Q: The target is a phage protein from Staphylococcus: MRFNQALVNEYLALVNDVNPIHNKIVPGQLVSQKMLLTISADAYQYCINYIKPILIDENIEFIEQSEHDIIAINDDGEIKIRISLTTKK

The starting binder is a nanobody: EVQLVESGGGLVQPGGSLRLSCAASGFDLEEYLMSWVRQAPGKGLEWIGRILDPESMNYNPSLQSLVTISRDNSKNTLYLQMNSLRAEDTATYYCARYNGNLYGRSYWGQGTTVTVSS

Modelled complex:
């Protein structure tokens, strides 16, 4: 999947974020919210680690490493975001 | 230059054990989701497993009891420990950067050949 500038701008308007870095870099929370929705993480406490920036239009894949580890990687396997599920609610 | 060099293959008897090594250069292993795959003669690629960190590995369920993936960051080297080897484990073994498409732009080496035969 890719996060284009139009999607980023829509999110920035929703959260009232005017940071100009988002001409180049996808807001980490935009990506992590989508990750959490794909795994139905609302039953857990979780920790989000933002490891590396995600560029606009970079191809990103979400990988379920385990029942407790979800990661976002690029086409080279470079780790960008890790979500660790810690405690079942 | 990104390189992955597999080693440690050879002839082993059924029931034996073997540890394969993958030396990486041009990048740090800990920054990538790393994997092992194998290809038996005349067969397609079979995924063995992937490692995120020393406490987070995911294995092909059919191989999980036979294999262990580990990593030594100080040597920038990935390992595959194989136990209780069978003739069907005869294959060329490769390490690669995992990206969901095992044939993608991920760099992988020449492979190391394991032959299980009495």
């Amino acid at each position: 999947m890719r996060f284009n500038q139009a999607l980023v701008n829509e999110y920035l308007a929703l959260v009232n974020d005017v940071n100009p870095i988002h001409n180049k870099i996808v807001p980490g929370q935009l990506v992590s919210q989508k990750m959490l929705l794909t795994i139905s993480a609302d039953a857990y406490q979780y920790c989000i680690n933002y490891i590396k920036p995600i560029l606009i239009d970079e191809n990103i894949e979400f990988i379920e490493q385990s029942e407790h580890d979800i990661i976002a990687i690029n086409d080279d396997g470079e780790i960008k975001i890790r979500i660790s599920l810690t405690t079942k609610k | 230059e990104v390189q992955l060099v597999e080693s440690g293959g050879g002839l082993v008897q059924p029931g034996g054990s073997l540890r394969l090594s993958c030396a990486a250069s041009g990048f740090d292993l800990e920054e990538y989701l790393m994997s092992w795959v194998r290809q038996a003669p005349g067969k397609g690629l079979e995924w063995i497993g992937r490692i995120l960190d020393p406490e987070s590995m995911n294995y092909n369920p059919s191989l999980q009891s036979l294999v262990t993936i580990s990593r030594d960051n100080s040597k920038n080297t990935l390992y595959l420990q194989m136990n209780s080897l069978r003739a069907e484990d005869t294959a060329t073994y490769y390490c690669a950067r995992y990206n969901g498409n095992l044939y993608g732009r991920s760099y992988w080496g020449q492979g190391t050949t394991v032959t299980v035969s009495s």

A: All structures and binding outcomes here are predicted from modelled complexes, not measured.

Q: The first round swaps binder Glu31 to Asp, numbering sequentially along each chain. This CDR1 residue forms a salt bridge with target Lys52 and a backbone hydrogen bond with target Ile79. True or false: the swap costs predicted binding.

A: False; predicted binding improves, and this variant becomes the template, the best design so far. Asp31 keeps the same contacts, so they do not explain the gain.

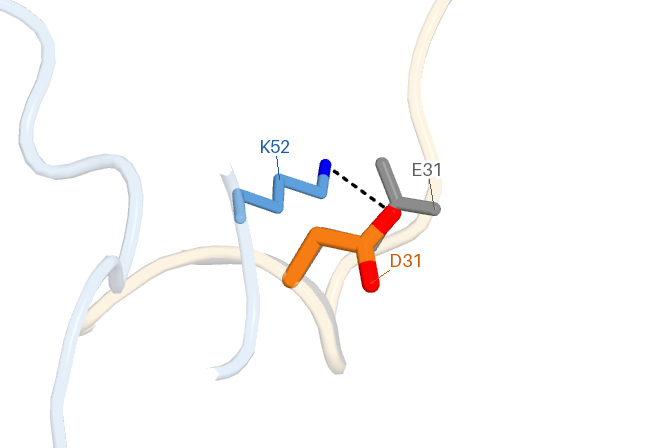
Glu31 to Asp beside target Lys52, with the old side chain gray, the new one orange and the target blue. These views use one predicted model apiece and draw its polar contacts as dashes; the text follows the consensus of the predictions, so the two can differ.

Q: Binder Ser56, in CDR2, hydrogen-bonds to target Asp69 and, through its backbone, Gln65. Is Ser56 to Val weaker than the template, as my colleague expects?

A: Yes, it is predicted to be far weaker. No reliable pose emerges, but valine lacks the hydroxyl that probably holds Asp69.

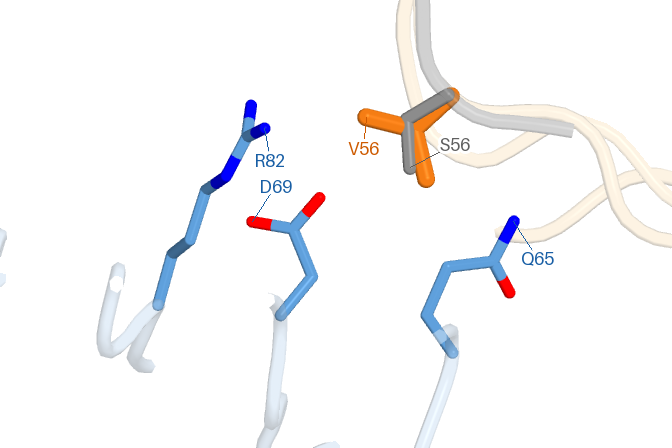
Ser56 to Val, laid onto the template's pose near target Gln65, Asp69 and Arg82.

Q: Binder Arg50, in CDR2, hydrogen-bonds to the target's Glu64 backbone and to Gln65, which it also lies against. Does Arg50 to Leu make a stronger binder?

A: No, a much weaker one in the prediction, with no dependable placement. Leucine's side chain cannot make either hydrogen bond, which may be why.

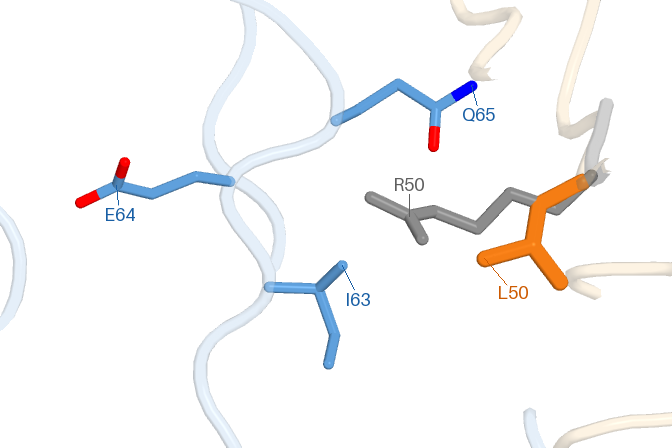
Arg50 to Leu, overlaid on the template's pose by target Ile63, Glu64 and Gln65.

Q: True or false: swapping the same Arg50 to Tyr, opposite target Glu64 and Gln65, costs binding.

A: True, predicted binding falls sharply, and the pose is uncertain. Tyrosine can hydrogen-bond, but its rigid ring probably cannot reproduce arginine's flexible reach and multiple donors.

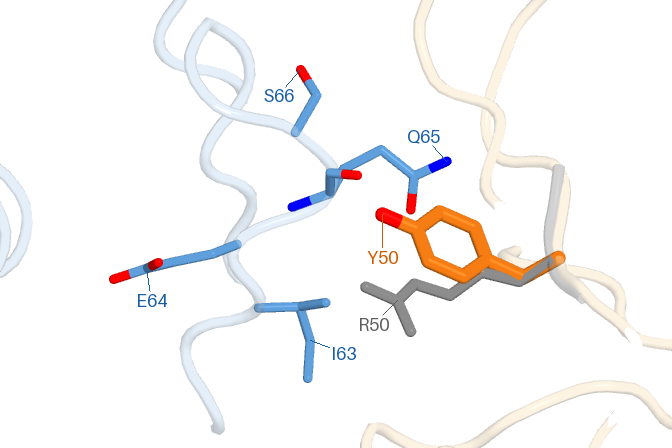
Arg50 to Tyr, laid onto the template's pose near target Ile63, Glu64, Gln65 and Ser66.

Q: Binder Leu52, in CDR2, nestles among target Gln65, Asp69, Ile71, Ile79 and Arg82. My colleague thinks Leu52 to Trp binds more poorly. Does it?

A: Yes, the modelled loss is large. The binder finds no convincing position, perhaps because tryptophan is too bulky for this space.

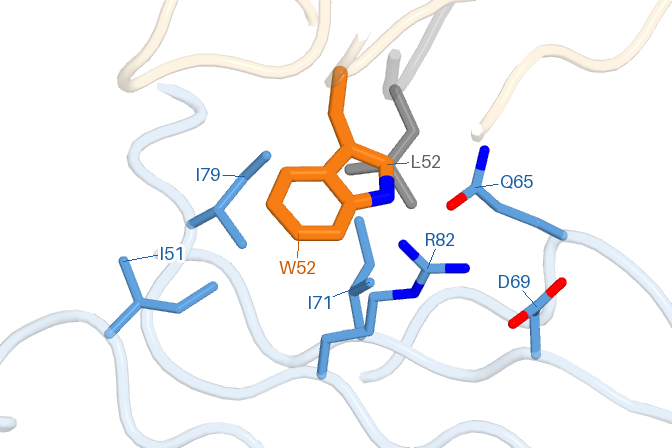
Leu52 to Trp among target Gln65, Asp69, Ile71, Ile79 and Arg82.

Q: Back at binder Arg50, the partner of target Glu64 and Gln65, is Arg50 to Met stronger than the template?

A: No, it is computed to be far weaker, without a settled pose. Methionine is long and flexible, which suggests that arginine's charged, hydrogen-bonding tip is what matters.

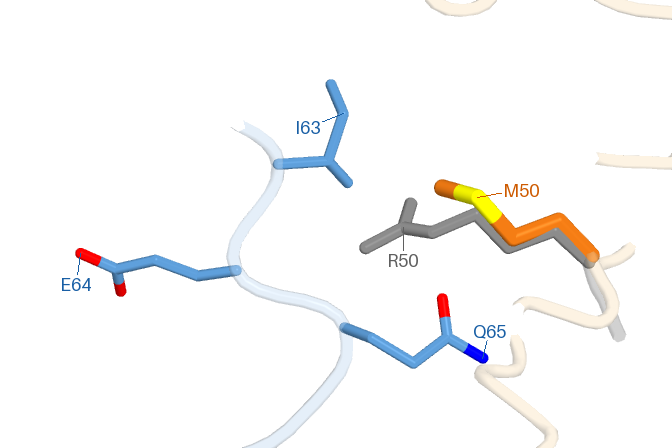
Arg50 to Met, overlaid on the template's pose beside target Ile63, Glu64 and Gln65.

Q: This round pairs binder Asp31 to Gly with Leu52 to Asp. Asp31 bridges to target Lys52, while Leu52's neighbours include target Asp69, Ile71 and Ile79. True or false: binding suffers.

A: True, predicted binding drops steeply, leaving no trustworthy pose. Losing the salt bridge could hurt, as could placing an acid beside the isoleucines and Asp69; the effects cannot be separated.

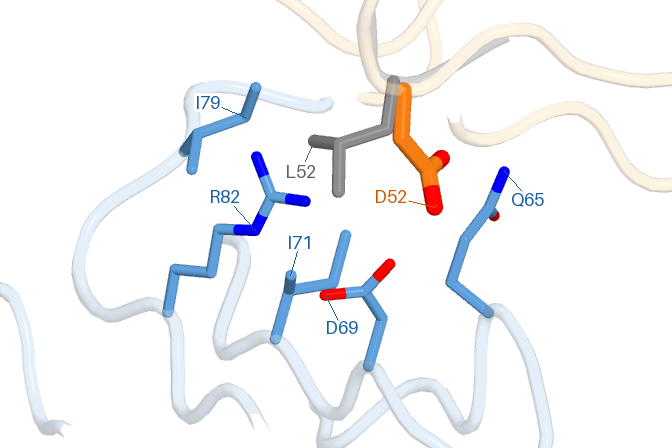
Leu52 to Asp, laid onto the template's pose near target Asp69, Ile71, Ile79 and Arg82.

Q: Binder Gly100, in CDR3, only grazes target Glu61. Is my colleague right that Gly100 to Arg binds more poorly?

A: No, it is predicted to bind more strongly, and Arg100 joins the template. It forms a salt bridge with Glu61 and a hydrogen bond to the target's Phe62 backbone, so the gain likely comes from reaching partners that glycine cannot.

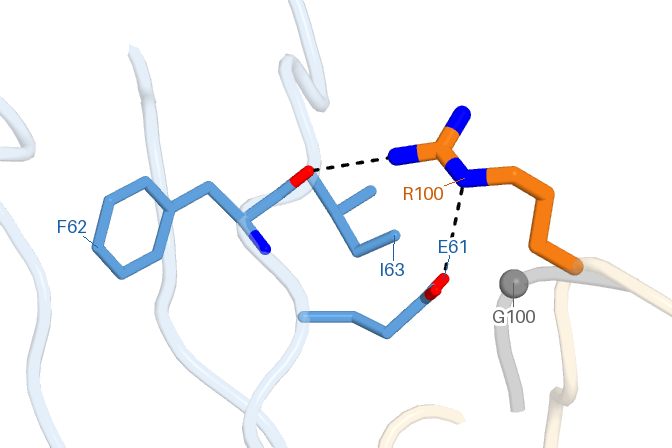
Gly100 to Arg beside target Glu61, Phe62 and Ile63.

Q: Now binder Asp31 to Lys comes with Leu52 to Glu, replacing the partner of target Lys52 and the side chain against target Ile71 and Ile79. Is this variant stronger?

A: No, far weaker by prediction, and its placement is unclear. Lys31 may repel target Lys52, and Glu52 may suit the isoleucines poorly, but neither swap is tested alone.

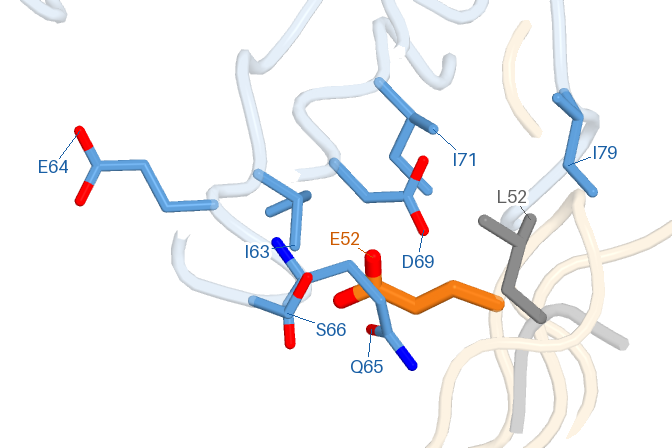
Leu52 to Glu, overlaid on the template's pose near target Gln65, Asp69, Ile71 and Ile79.

Q: Binder Tyr32, in CDR1, rests on target Asp76, Gly77 and Glu78, while binder Ser56 bonds to target Gln65 and Asp69. True or false: Tyr32 to Thr with Ser56 to Tyr costs binding.

A: True, much of the predicted binding is lost, and no clear pose remains. Threonine may cover too little surface, or tyrosine may crowd the serine's site, or both.

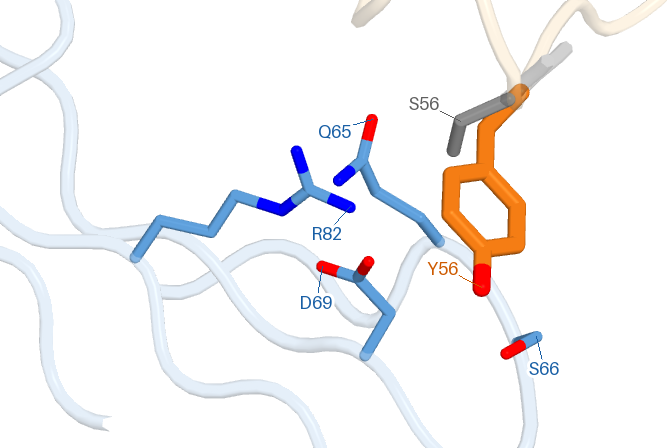
Ser56 to Tyr near target Gln65, Ser66, Asp69 and Arg82.

Q: Binder Tyr98, in CDR3, lies against target Ile63 and Ile73. My colleague expects Tyr98 to Phe to weaken binding. Does the prediction agree?

A: Yes, by a wide margin, with no reliable pose. Only a hydroxyl is removed, and phenylalanine should suit isoleucines, so the contacts leave this unexplained.

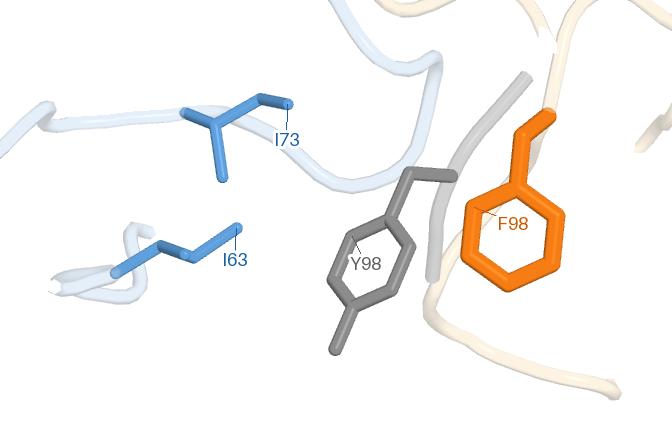
Tyr98 to Phe beside target Ile63 and Ile73.

Q: Next, binder Leu52 to Ala comes with Gly104 to Lys. Leu52 contacts target Gln65, Asp69, Ile71, Ile79 and Arg82; Gly104, in CDR3, has no lasting target contact. Is the variant stronger?

A: Yes, it is predicted to be stronger, and both swaps enter the template. Ala52 just brushes Gln65, Ile71 and Ile79, and Lys104 has no steady partner. Binder Ser56 gains a hydrogen bond to target Gln65, while binder Arg100 loses its bond to the target's Phe62 backbone. A smaller residue may let CDR2 settle better, but neither swap can be credited alone.

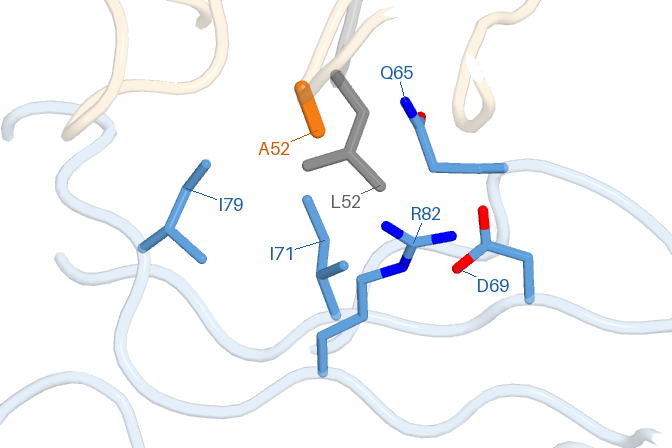
Leu52 to Ala among target Gln65, Asp69, Ile71, Ile79 and Arg82.

Q: True or false: binder Tyr32 to Leu, replacing the ring against target Asp76, Gly77 and Glu78, costs binding.

A: True, modelled binding is far poorer, and the pose is unresolved. A flat ring probably covers this glycine-containing stretch better than branched leucine does.

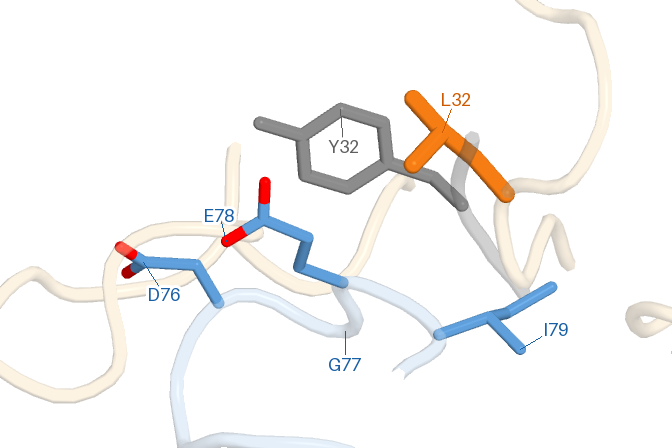
Tyr32 to Leu, laid onto the template's pose by target Asp76, Gly77, Glu78 and Ile79.

Q: Binder Asp28, in CDR1, has no steady target contact, and Glu55, in CDR2, lightly touches target Asp69 and Arg82. Is Asp28 to Thr with Glu55 to Asp weaker, as my colleague suspects?

A: No, predicted binding is comparable, so the template stays. Asp55 forms a salt bridge with Arg82, but binder Arg97 loses its packing against target Asp76. These changes may cancel out.

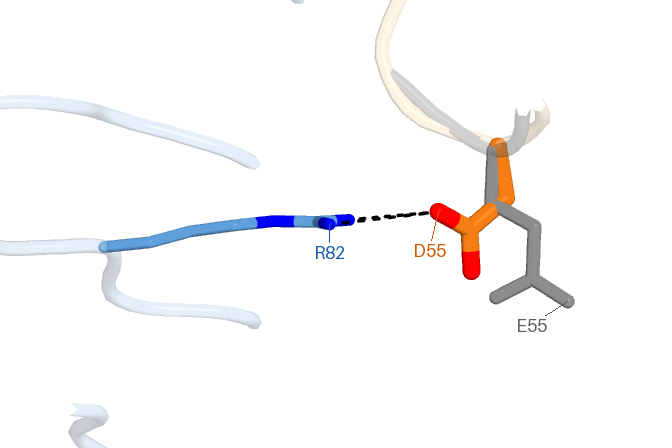
Glu55 to Asp beside target Arg82.

Q: Binder Tyr32 covers target Asp76 through Glu78, and binder Arg50 now contacts target Ile63 as well as Glu64 and Gln65. Does Tyr32 to Met with Arg50 to Tyr bind more strongly?

A: No, it is predicted to bind far more weakly, with no credible pose. Arg50 to Tyr alone does badly in an earlier template and could suffice here, so methionine's effect is unknown.

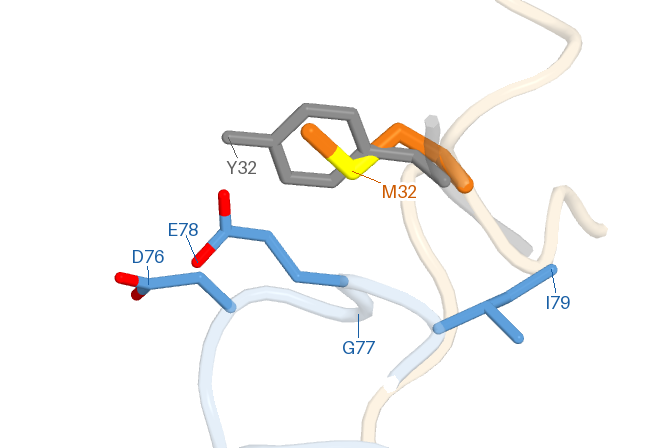
Tyr32 to Met near target Asp76, Gly77, Glu78 and Ile79.

Q: True or false: binder Asp28 to Asn, at a position without a steady target partner, costs binding.

A: False; predicted binding is retained, and the template is unchanged. Asn28 also makes no lasting contact, which probably explains why losing the charge matters little.

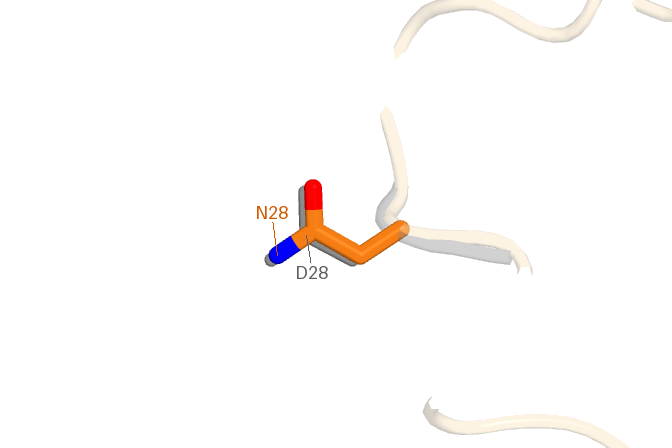
Asp28 to Asn, with no target residue close enough to be drawn.

Q: Which design ranks best overall?

A: The one carrying Glu31 to Asp, Leu52 to Ala, Gly100 to Arg and Gly104 to Lys. It is predicted to bind far better than the start, and its interface is modelled with confidence: EVQLVESGGGLVQPGGSLRLSCAASGFDLEDYLMSWVRQAPGKGLEWIGRIADPESMNYNPSLQSLVTISRDNSKNTLYLQMNSLRAEDTATYYCARYNRNLYKRSYWGQGTTVTVSS

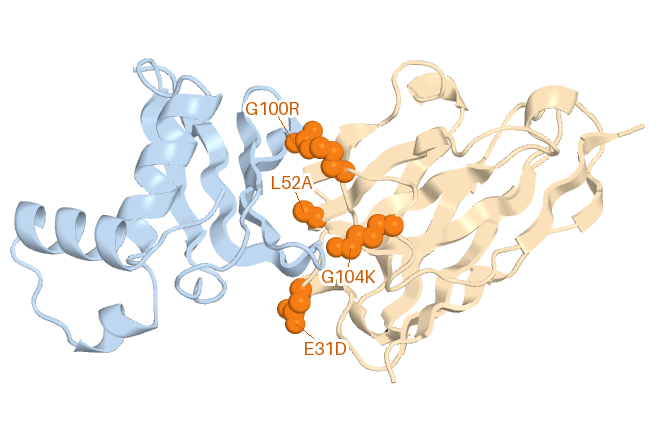
The final complex, with the target pale blue, the binder pale orange and side chains that differ from the start as orange spheres.

Q: What does this target want from a binder?

A: The predictions favor hydrophobic packing on its strands, supported by matched charges and hydrogen bonds. Binder Leu33 and Tyr98 together cover target Ile63, Ile71 and Ile73, while the binder's Tyr32 ring lies over target Asp76 through Glu78. Binder Asp31 pairs with target Lys52, binder Asp53 with target Arg82, and binder Arg100 with target Glu61.

Around target Gln65, they favor arginine at binder position 50 and a small hydroxyl side chain at 56. Binder Asn58 and Asn99 bond to the target's backbone, and Arg97 rests on target Asp76, though these three, like Leu33 and Asp53, are never varied. Binder position 28 tolerates change, and 52 does best as alanine, at least alongside Lys104.

The predictions argue against replacing the binder's Arg50, Ser56 or Tyr32, or even trimming Tyr98 to phenylalanine. At binder position 52 they disfavor tryptophan and, less certainly, acids, which appear only together with loss of the acid at 31.